# Mutating a minibinder against the FtsQ POTRA domain

A tryptophan stands in a loop of the POTRA domain of FtsQ, a cell division protein from Xanthomonas campestris pv. campestris. Nearby lie other aromatic residues, several basic side chains and a strand edge. No binder here was made or assayed, so all structures and binding effects are predictions.

Target: WPLARLRVSGDFKRVPAEELRAVVLPYARSGFFAVKLQDAQDAIARLPWVESAQVRKRWPDVLEVHVVEH

Starting 94-residue binder: MDPEIAELIAFLERIRALVKRHPGDAKRLLRRMKRRLRKHAPHIERLQRKKGPPPGPNEVVLELAEAPDDADEDADADTILENIDDFIAQLAAL

Computed backbone of the complex, before any changes:
């Protein structure tokens, strides 16, 4: 069951959505029933401009990321 | 709760219990679960549309490279159980 879409939301002005996509892509390749959401969230939170990140799934194929920048 | 969603949750809880007791069957049980979920997919999507997520400021949608449909079938049983629990919680919120 593939994850096909990344939905990014948050209070940010210059976040390159493509940088977030690159970070989450290895985790998203596991698919909807195998993705390790906490690991994906931790990977995003390590980005220097990220204050906080929350990662969740939305049926049928969306990975949702809410990001707060510094 | 929507009766179709309630029946689906009961089915998912049964699958979860079987995976927990028989982790060696996790791949076969996940395939069975997916076949049932495909039958309910239009109804789930319809209920999600009724709740309609409002677009937030700075919302962006990007395409991900699609993995094979069976990529999640190679996960260990504990990972599958966690994702079943997460999905039950999503359905219960509809």
């Amino acid at each position: 069951w593939p994850l096909a879409r990344l939905r990014v939301s948050g209070d940010f002005k210059r976040v390159p959505a493509e940088e977030l996509r690159a970070v989450v892509l290895p985790y998203a390749r596991s698919g909807f029933f195998a993705v390790k959401l906490q690991d994906a969230q931790d990977a995003i939170a390590r980005l220097p401009w990220v204050e906080s990140a929350q990662v969740r799934k939305r049926w049928p194929d969306v990975l949702e990321v809410h990001v707060v920048e510094h | 709760m929507d009766p179709e969603i309630a029946e689906l949750i009961a089915f998912l809880e049964r699958i979860r219990a079987l995976v927990k007791r028989h982790p060696g069957d996790a791949k076969r049980l996940l395939r069975r679960m997916k076949r049932r979920l495909r039958k309910h997919a239009p109804h789930i999507e319809r209920l999600q549309r009724k709740k309609g997520p409002p677009p937030g400021p700075n919302e962006v949608v990007l395409e991900l490279a699609e993995a094979p449909d069976d990529a999640d079938e190679d996960a260990d049983a504990d990972t599958i159980l966690e994702n079943i629990d997460d999905f039950i919680a999503q359905l219960a919120a509809l």

The binder's second and third helices meet target F33 and that tryptophan, W59, while its strand pairs with target L6 and V8. Each variant is built on and compared with the current lead, initially the starting design. Residues belong to the binder unless labelled as the target's.

## M33Y, I44E, L62F and E66H

M33 rests on target F33, I44 on target W59 and E66 on target A4, while strand residue L62 touches target L6, A17 and R21. The predicted interaction suffers. F62 adds target V8 and E18, but Y33 only grazes target W1, and E44 and H66 make no lasting contact. Lost hydrophobic cover over the target's aromatics may outweigh the gain.

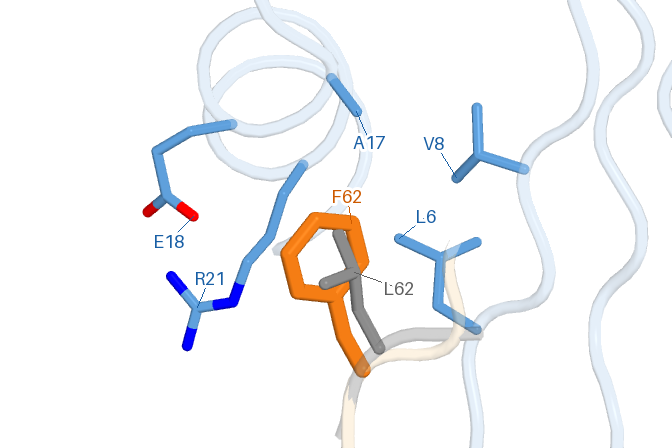
L62F beside target L6, V8, A17, E18 and R21, with the old side chain gray, the new one orange and target residues blue. In every panel, a dashed line is a polar contact in that particular model; the description keeps to bonds found in a majority of the models.

## L62Y, E66Q, D86Y and Q90N

L62 and E66 sit as before. In the third helix, D86 forms a salt bridge with target K57 and Q90 bonds to its backbone. Under these mutations, predicted affinity drops sharply. No reliable pose emerges, so the cause is unresolved, though disturbing both partners of target K57 may contribute.

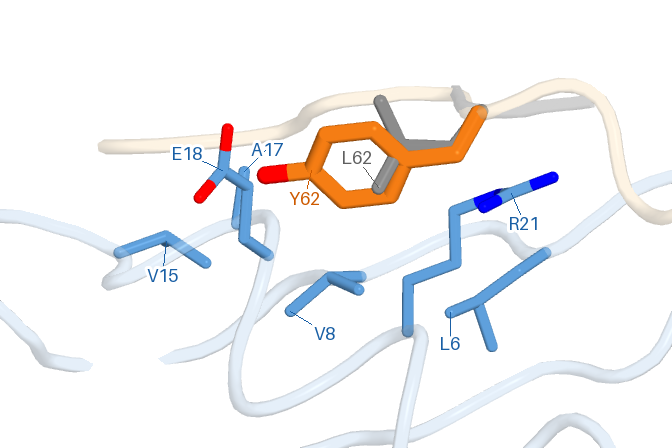
L62Y with target L6, V8, A17 and R21.

## G24F, N58H, E63P and N83D

G24 has no stable contact, N58 bonds to the backbone of target F12, and E63's backbone bonds to target R21. N83 hydrogen-bonds to target F33, V35 and K57. Put simply, this variant is expected to stick less tightly. P63 keeps its bond and F24 stays unengaged, but H58 merely brushes the target. D83 trades hydrogen bonds for a salt bridge with target K57. No single mutation can be blamed.

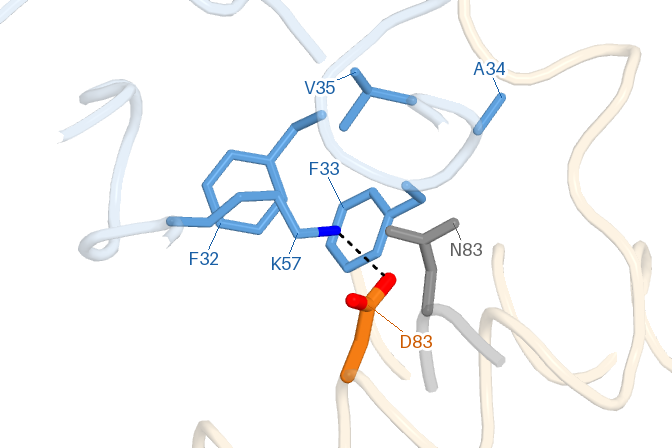
N83D with target F33, V35 and K57.

## L30Y, N58F, V60Q and L62W

L30 lies on target F33 and N58 on target F12, while V60 and L62 pair with the target's strand. The combination appears detrimental to predicted binding. Pairing survives, Y30 bonds to the backbone of target W1, and F58 and W62 reach target V15. Contacts to target L3, A34 and K36 lapse elsewhere, so the added bulk may unseat other parts of the binder.

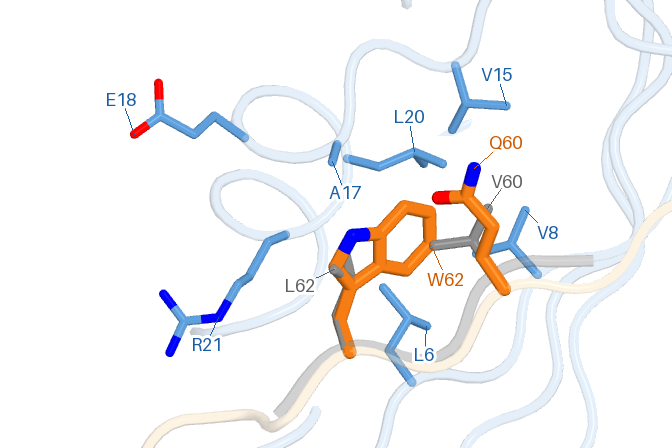
L62W and V60Q with target L6, V8, V15, A17 and L20.

## G52D

G52, in the loop after the second helix, has no persistent target contact. The variant is predicted to be affinity-enhancing and becomes the current lead. D52 forms a salt bridge with target R58, probably supplying a countercharge that glycine cannot.

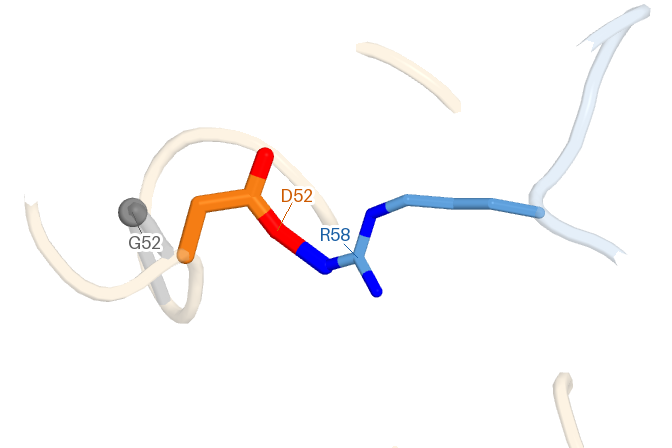
G52D with target R58.

## H40L

H40, in the second helix, does not engage the target. The model indicates essentially unaltered binding, and the mutation is dropped. L40 is equally uninvolved, which likely explains the indifference, although A65 now touches target L25.

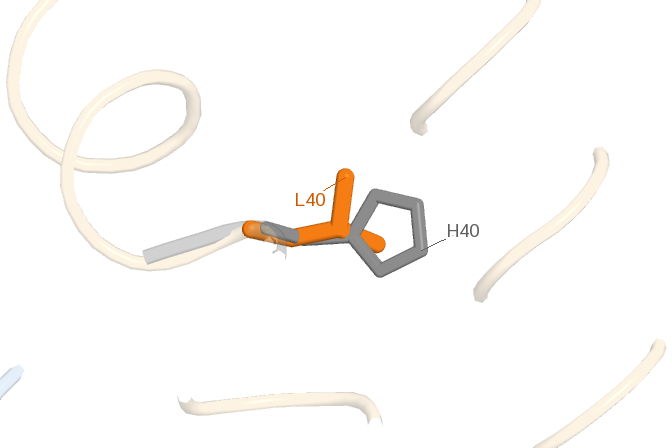
H40L, with no target residue near enough to draw.

## V60T, E63Q, L64V and A67Q

V60 and E63 bond through their backbones. Just past the strand, L64 nestles among target L3, A4, R5, L6 and L25, and A67 touches target R29. The modelled interaction suffers. Backbone bonds persist, but V64 no longer reaches target L3 or L25, and Q67 leaves target R29. Reduced packing is a plausible cause.

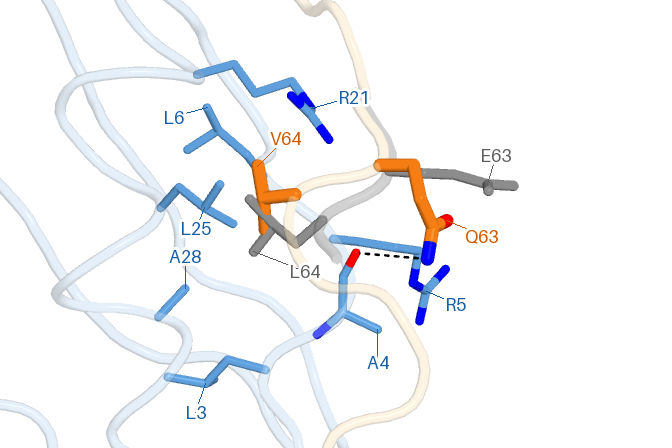
L64V and E63Q with target L3, L6, R21 and L25.

## L64A

L64, changed alone here, fills that same largely hydrophobic patch. With alanine, predicted affinity moves downward. A64 keeps the backbone bond to target A4 but loses target L3, L6 and L25. As with valine, the side chain seems too short to fill the patch.

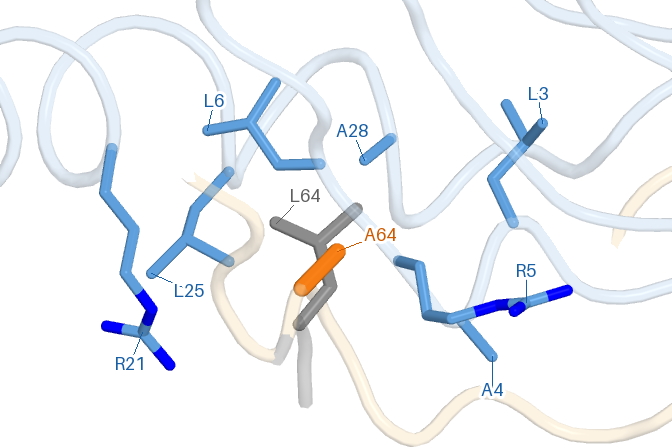
L64A with target L3, A4, L6 and L25.

## K20R, Q48W, N58G and E59G

K20 makes no steady contact, and Q48 leans on target W59. N58 now bonds to the backbone of target G10, and E59 lies against target R7. These mutations are expected to make the binder stick more tightly, and all are carried forward. W48 covers target R58 and W59, and D52 gains a salt bridge to target R56. R20 and the glycines touch little or nothing, and D86 and Q90 release target K57. An indole against arginine is favorable chemistry, but its share is not isolated.

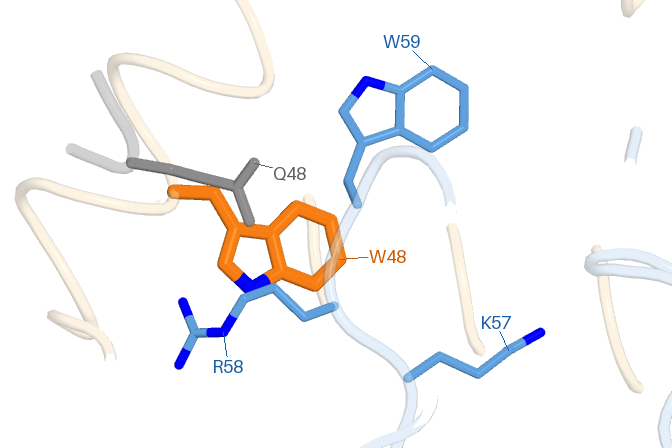
Q48W with target K57, R58 and W59.

## E63P, D76P, N83D and F87M

E63 and N83 retain their original bonds, loop residue D76 has no steady contact, and F87 sits against target F32, F33 and W59. The set appears beneficial in the prediction and becomes the current lead. D83 forms a salt bridge with target K57, M87 touches target F33 and W59, and P63 keeps its bond. P76 stays unengaged. L8 now reaches target W59, and A41 and I44 reach target P60, so flexible methionine may let the helices resettle. E63P and N83D also occurred in a less favored variant, suggesting that context matters.

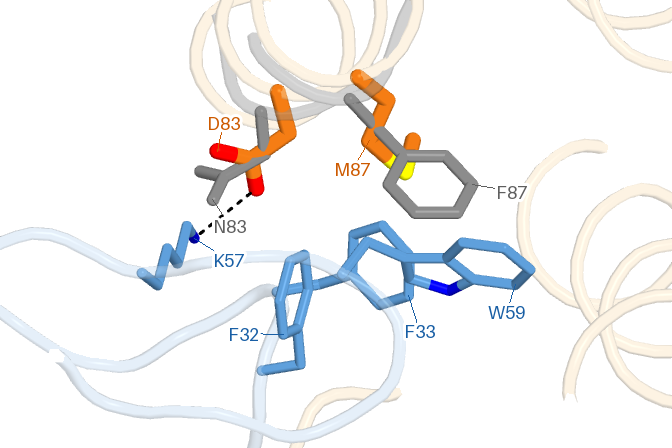
N83D and F87M with target F32, F33, K57 and W59, the old binder overlaid on the new pose.

## W48M

W48, late in the second helix, now lies on target R58 and hydrogen-bonds to the backbone of target W59. The variant is predicted to be strongly affinity-lowering. M48 touches target W59 but loses both interactions, and L8, L37 and A41 shed contacts. Methionine lacks the indole's flat face and hydrogen-bond donor, which probably steady this helix.

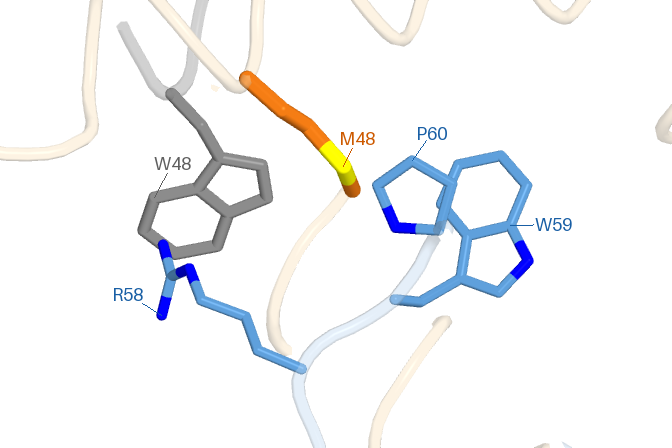
W48M with target R58, W59 and P60.

## Q90E

Q90 bonds to the backbones of target K57 and W59 and rests on target R58. Modelled binding is about unchanged, and Q90 stays. E90 keeps only the packing, and W48 loses its hydrogen bond. A negative charge near basic residues may offset those losses.

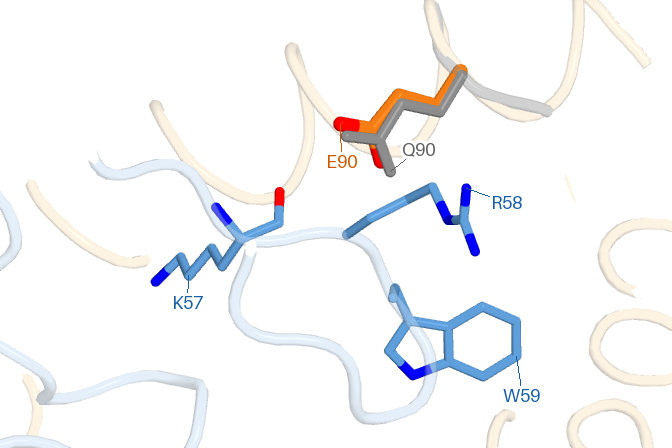
Q90E with target K57, R58 and W59.

## R38K, D52G, V60T and D72L

R38 touches target W1, D52 bridges target R7 and R58, and V60 contacts target V8 and F12. Loop residue D72 bonds to the backbones of target W1, F32 and F33. The predicted interaction suffers badly, and the binder cannot be placed with confidence. Glycine cannot form the salt bridges, nor leucine accept the hydrogen bonds, so both aspartate mutations are suspects.

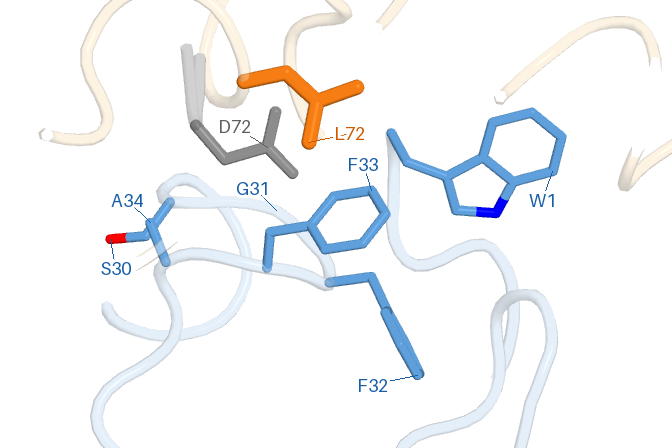
D72L with target W1, G31, F32 and F33.

## D69S

D69, in the loop before the third helix, pairs backbone to backbone with target W1. Under D69S, computed affinity falls steeply. S69 keeps that bond and adds one to the backbone of target R29, while A67 leaves target R29 and D72 stops packing on target W1. Aspartate may shape this loop, but the contacts hardly explain so large an effect.

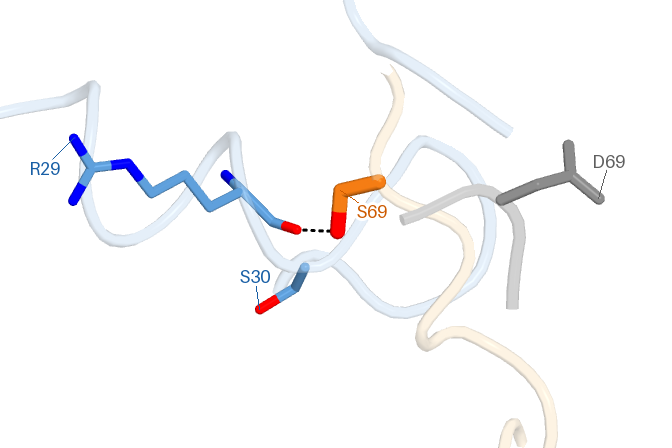
D69S with target R29 and S30, the old binder overlaid on the new pose.

## V60M

V60 pairs with target V8 and touches target F12. Methionine is expected to leave the binder sticking about as before, and is not kept. M60 preserves the pairing and exchanges target F12 for V8, V15 and A17, apparently an even hydrophobic trade.

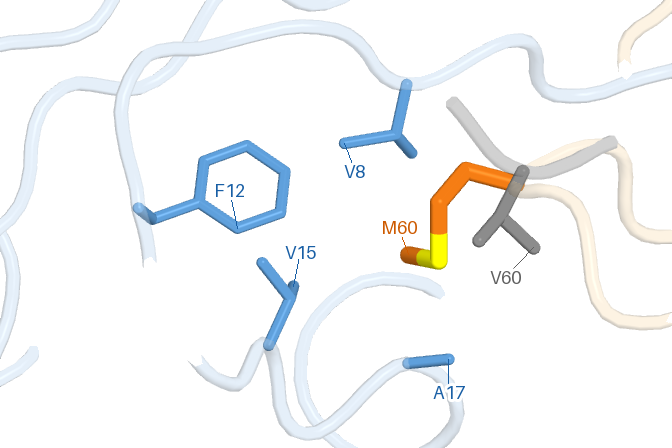
V60M with target V8, F12, V15 and A17.

## L30T, K34L, E45N and D83G

L30 touches target F33, K34 touches target W1 and F33, and E45 lies on target P60 near the like-charged target D61. D83 contacts target F33 and K57. The set appears highly detrimental to predicted binding. L34 and N45 retain their packing, but T30 disengages and G83 scarcely reaches the target. Uncovering target F33 and losing the salt bridge probably outweigh any relief of repulsion.

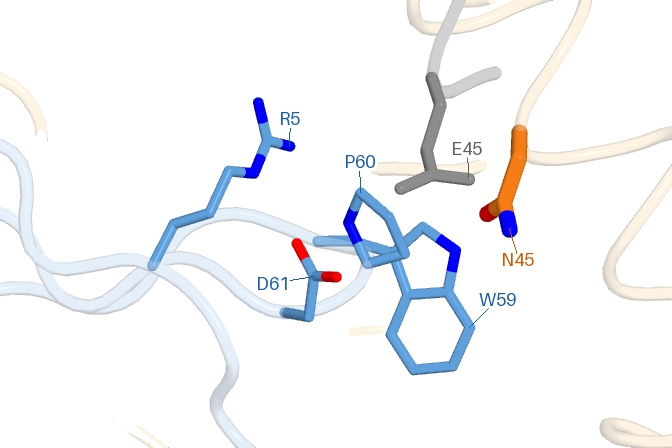
E45N with target R5, W59, P60 and D61.

## L37F

L37, midway along the second helix, sits among target W1, F33 and W59. The variant is classed as strongly affinity-lowering in the prediction. F37 touches the same residues, but A41 loses target W1 and W59, and I44 loses target P60. The larger ring probably props the helix away.

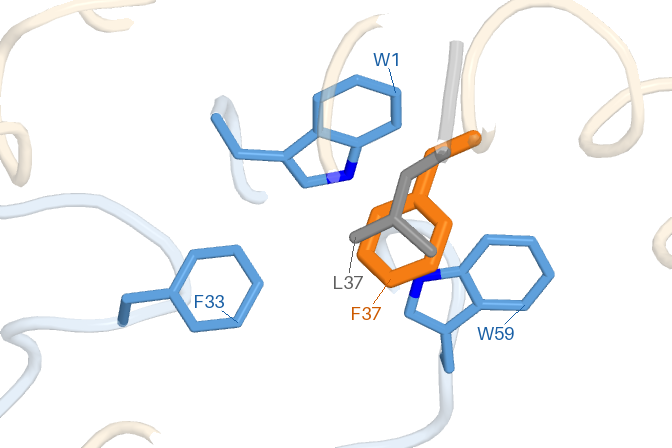
L37F with target W1, F33 and W59.

## R49E

R49, in the second helix, sits near the like-charged target R5. The model returns roughly unaltered binding, and R49 stays. E49 only skims target R5 and forms no salt bridge, suggesting that this position is too peripheral for charge to matter much.

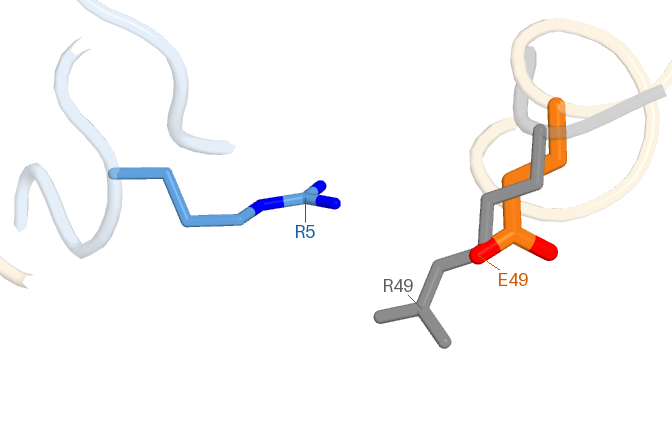
R49E with target R5.

## P53D

P53, a loop residue, just grazes target R7. The predicted interaction is largely unaffected, and the mutation is not retained. D53 finds no stable partner, so unlike D52 it seems poorly placed to reach the target's arginines.

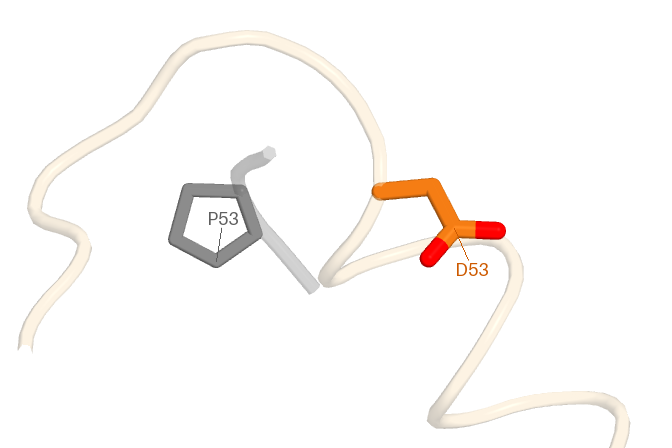
P53D, with the old binder overlaid on the new pose and no target residue near enough to draw.

## The final design and what the target favors

The best design carries K20R, Q48W, G52D, N58G, E59G, E63P, D76P, N83D and F87M. It is predicted to bind far better than the start, with a confidently modelled interface.

Final binder: MDPEIAELIAFLERIRALVRRHPGDAKRLLRRMKRRLRKHAPHIERLWRKKDPPPGPGGVVLPLAEAPDDADEDAPADTILEDIDDMIAQLAAL

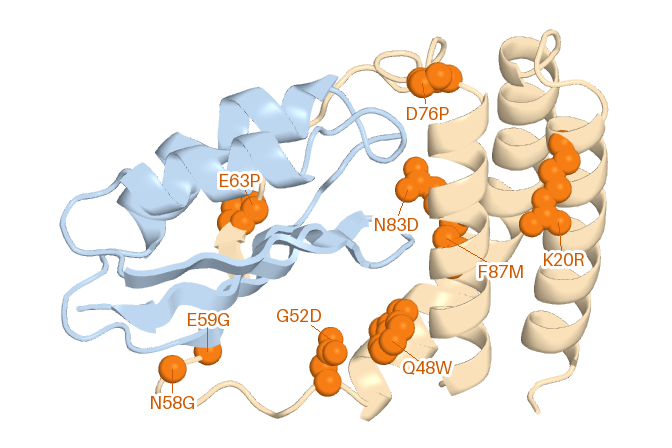
The final complex, with the target pale blue, the binder pale orange and side chains that differ from the start as orange spheres.

The predictions favor close-fitting hydrophobic cover over target W1, F33 and W59, with leucine rather than phenylalanine at binder position 37, supported by L30, I44 and M87. They favor tryptophan at 48 against target R58 and aspartate at 52 beside target R7 and R58. Along the target's strand edge, they favor intact backbone pairing, valine or methionine at 60, and leucine at 64 to reach target L3, L6 and L25.

Aspartate is also preferred over serine at 69. Support for D72, D83 and L62 is weaker because they change only in combinations. Positions 40, 49, 53 and 90 tolerate the mutations tried. The predictions argue against enlarging position 37, shrinking 48 or 64, and stripping the acidic residues that engage the target's backbone and basic side chains.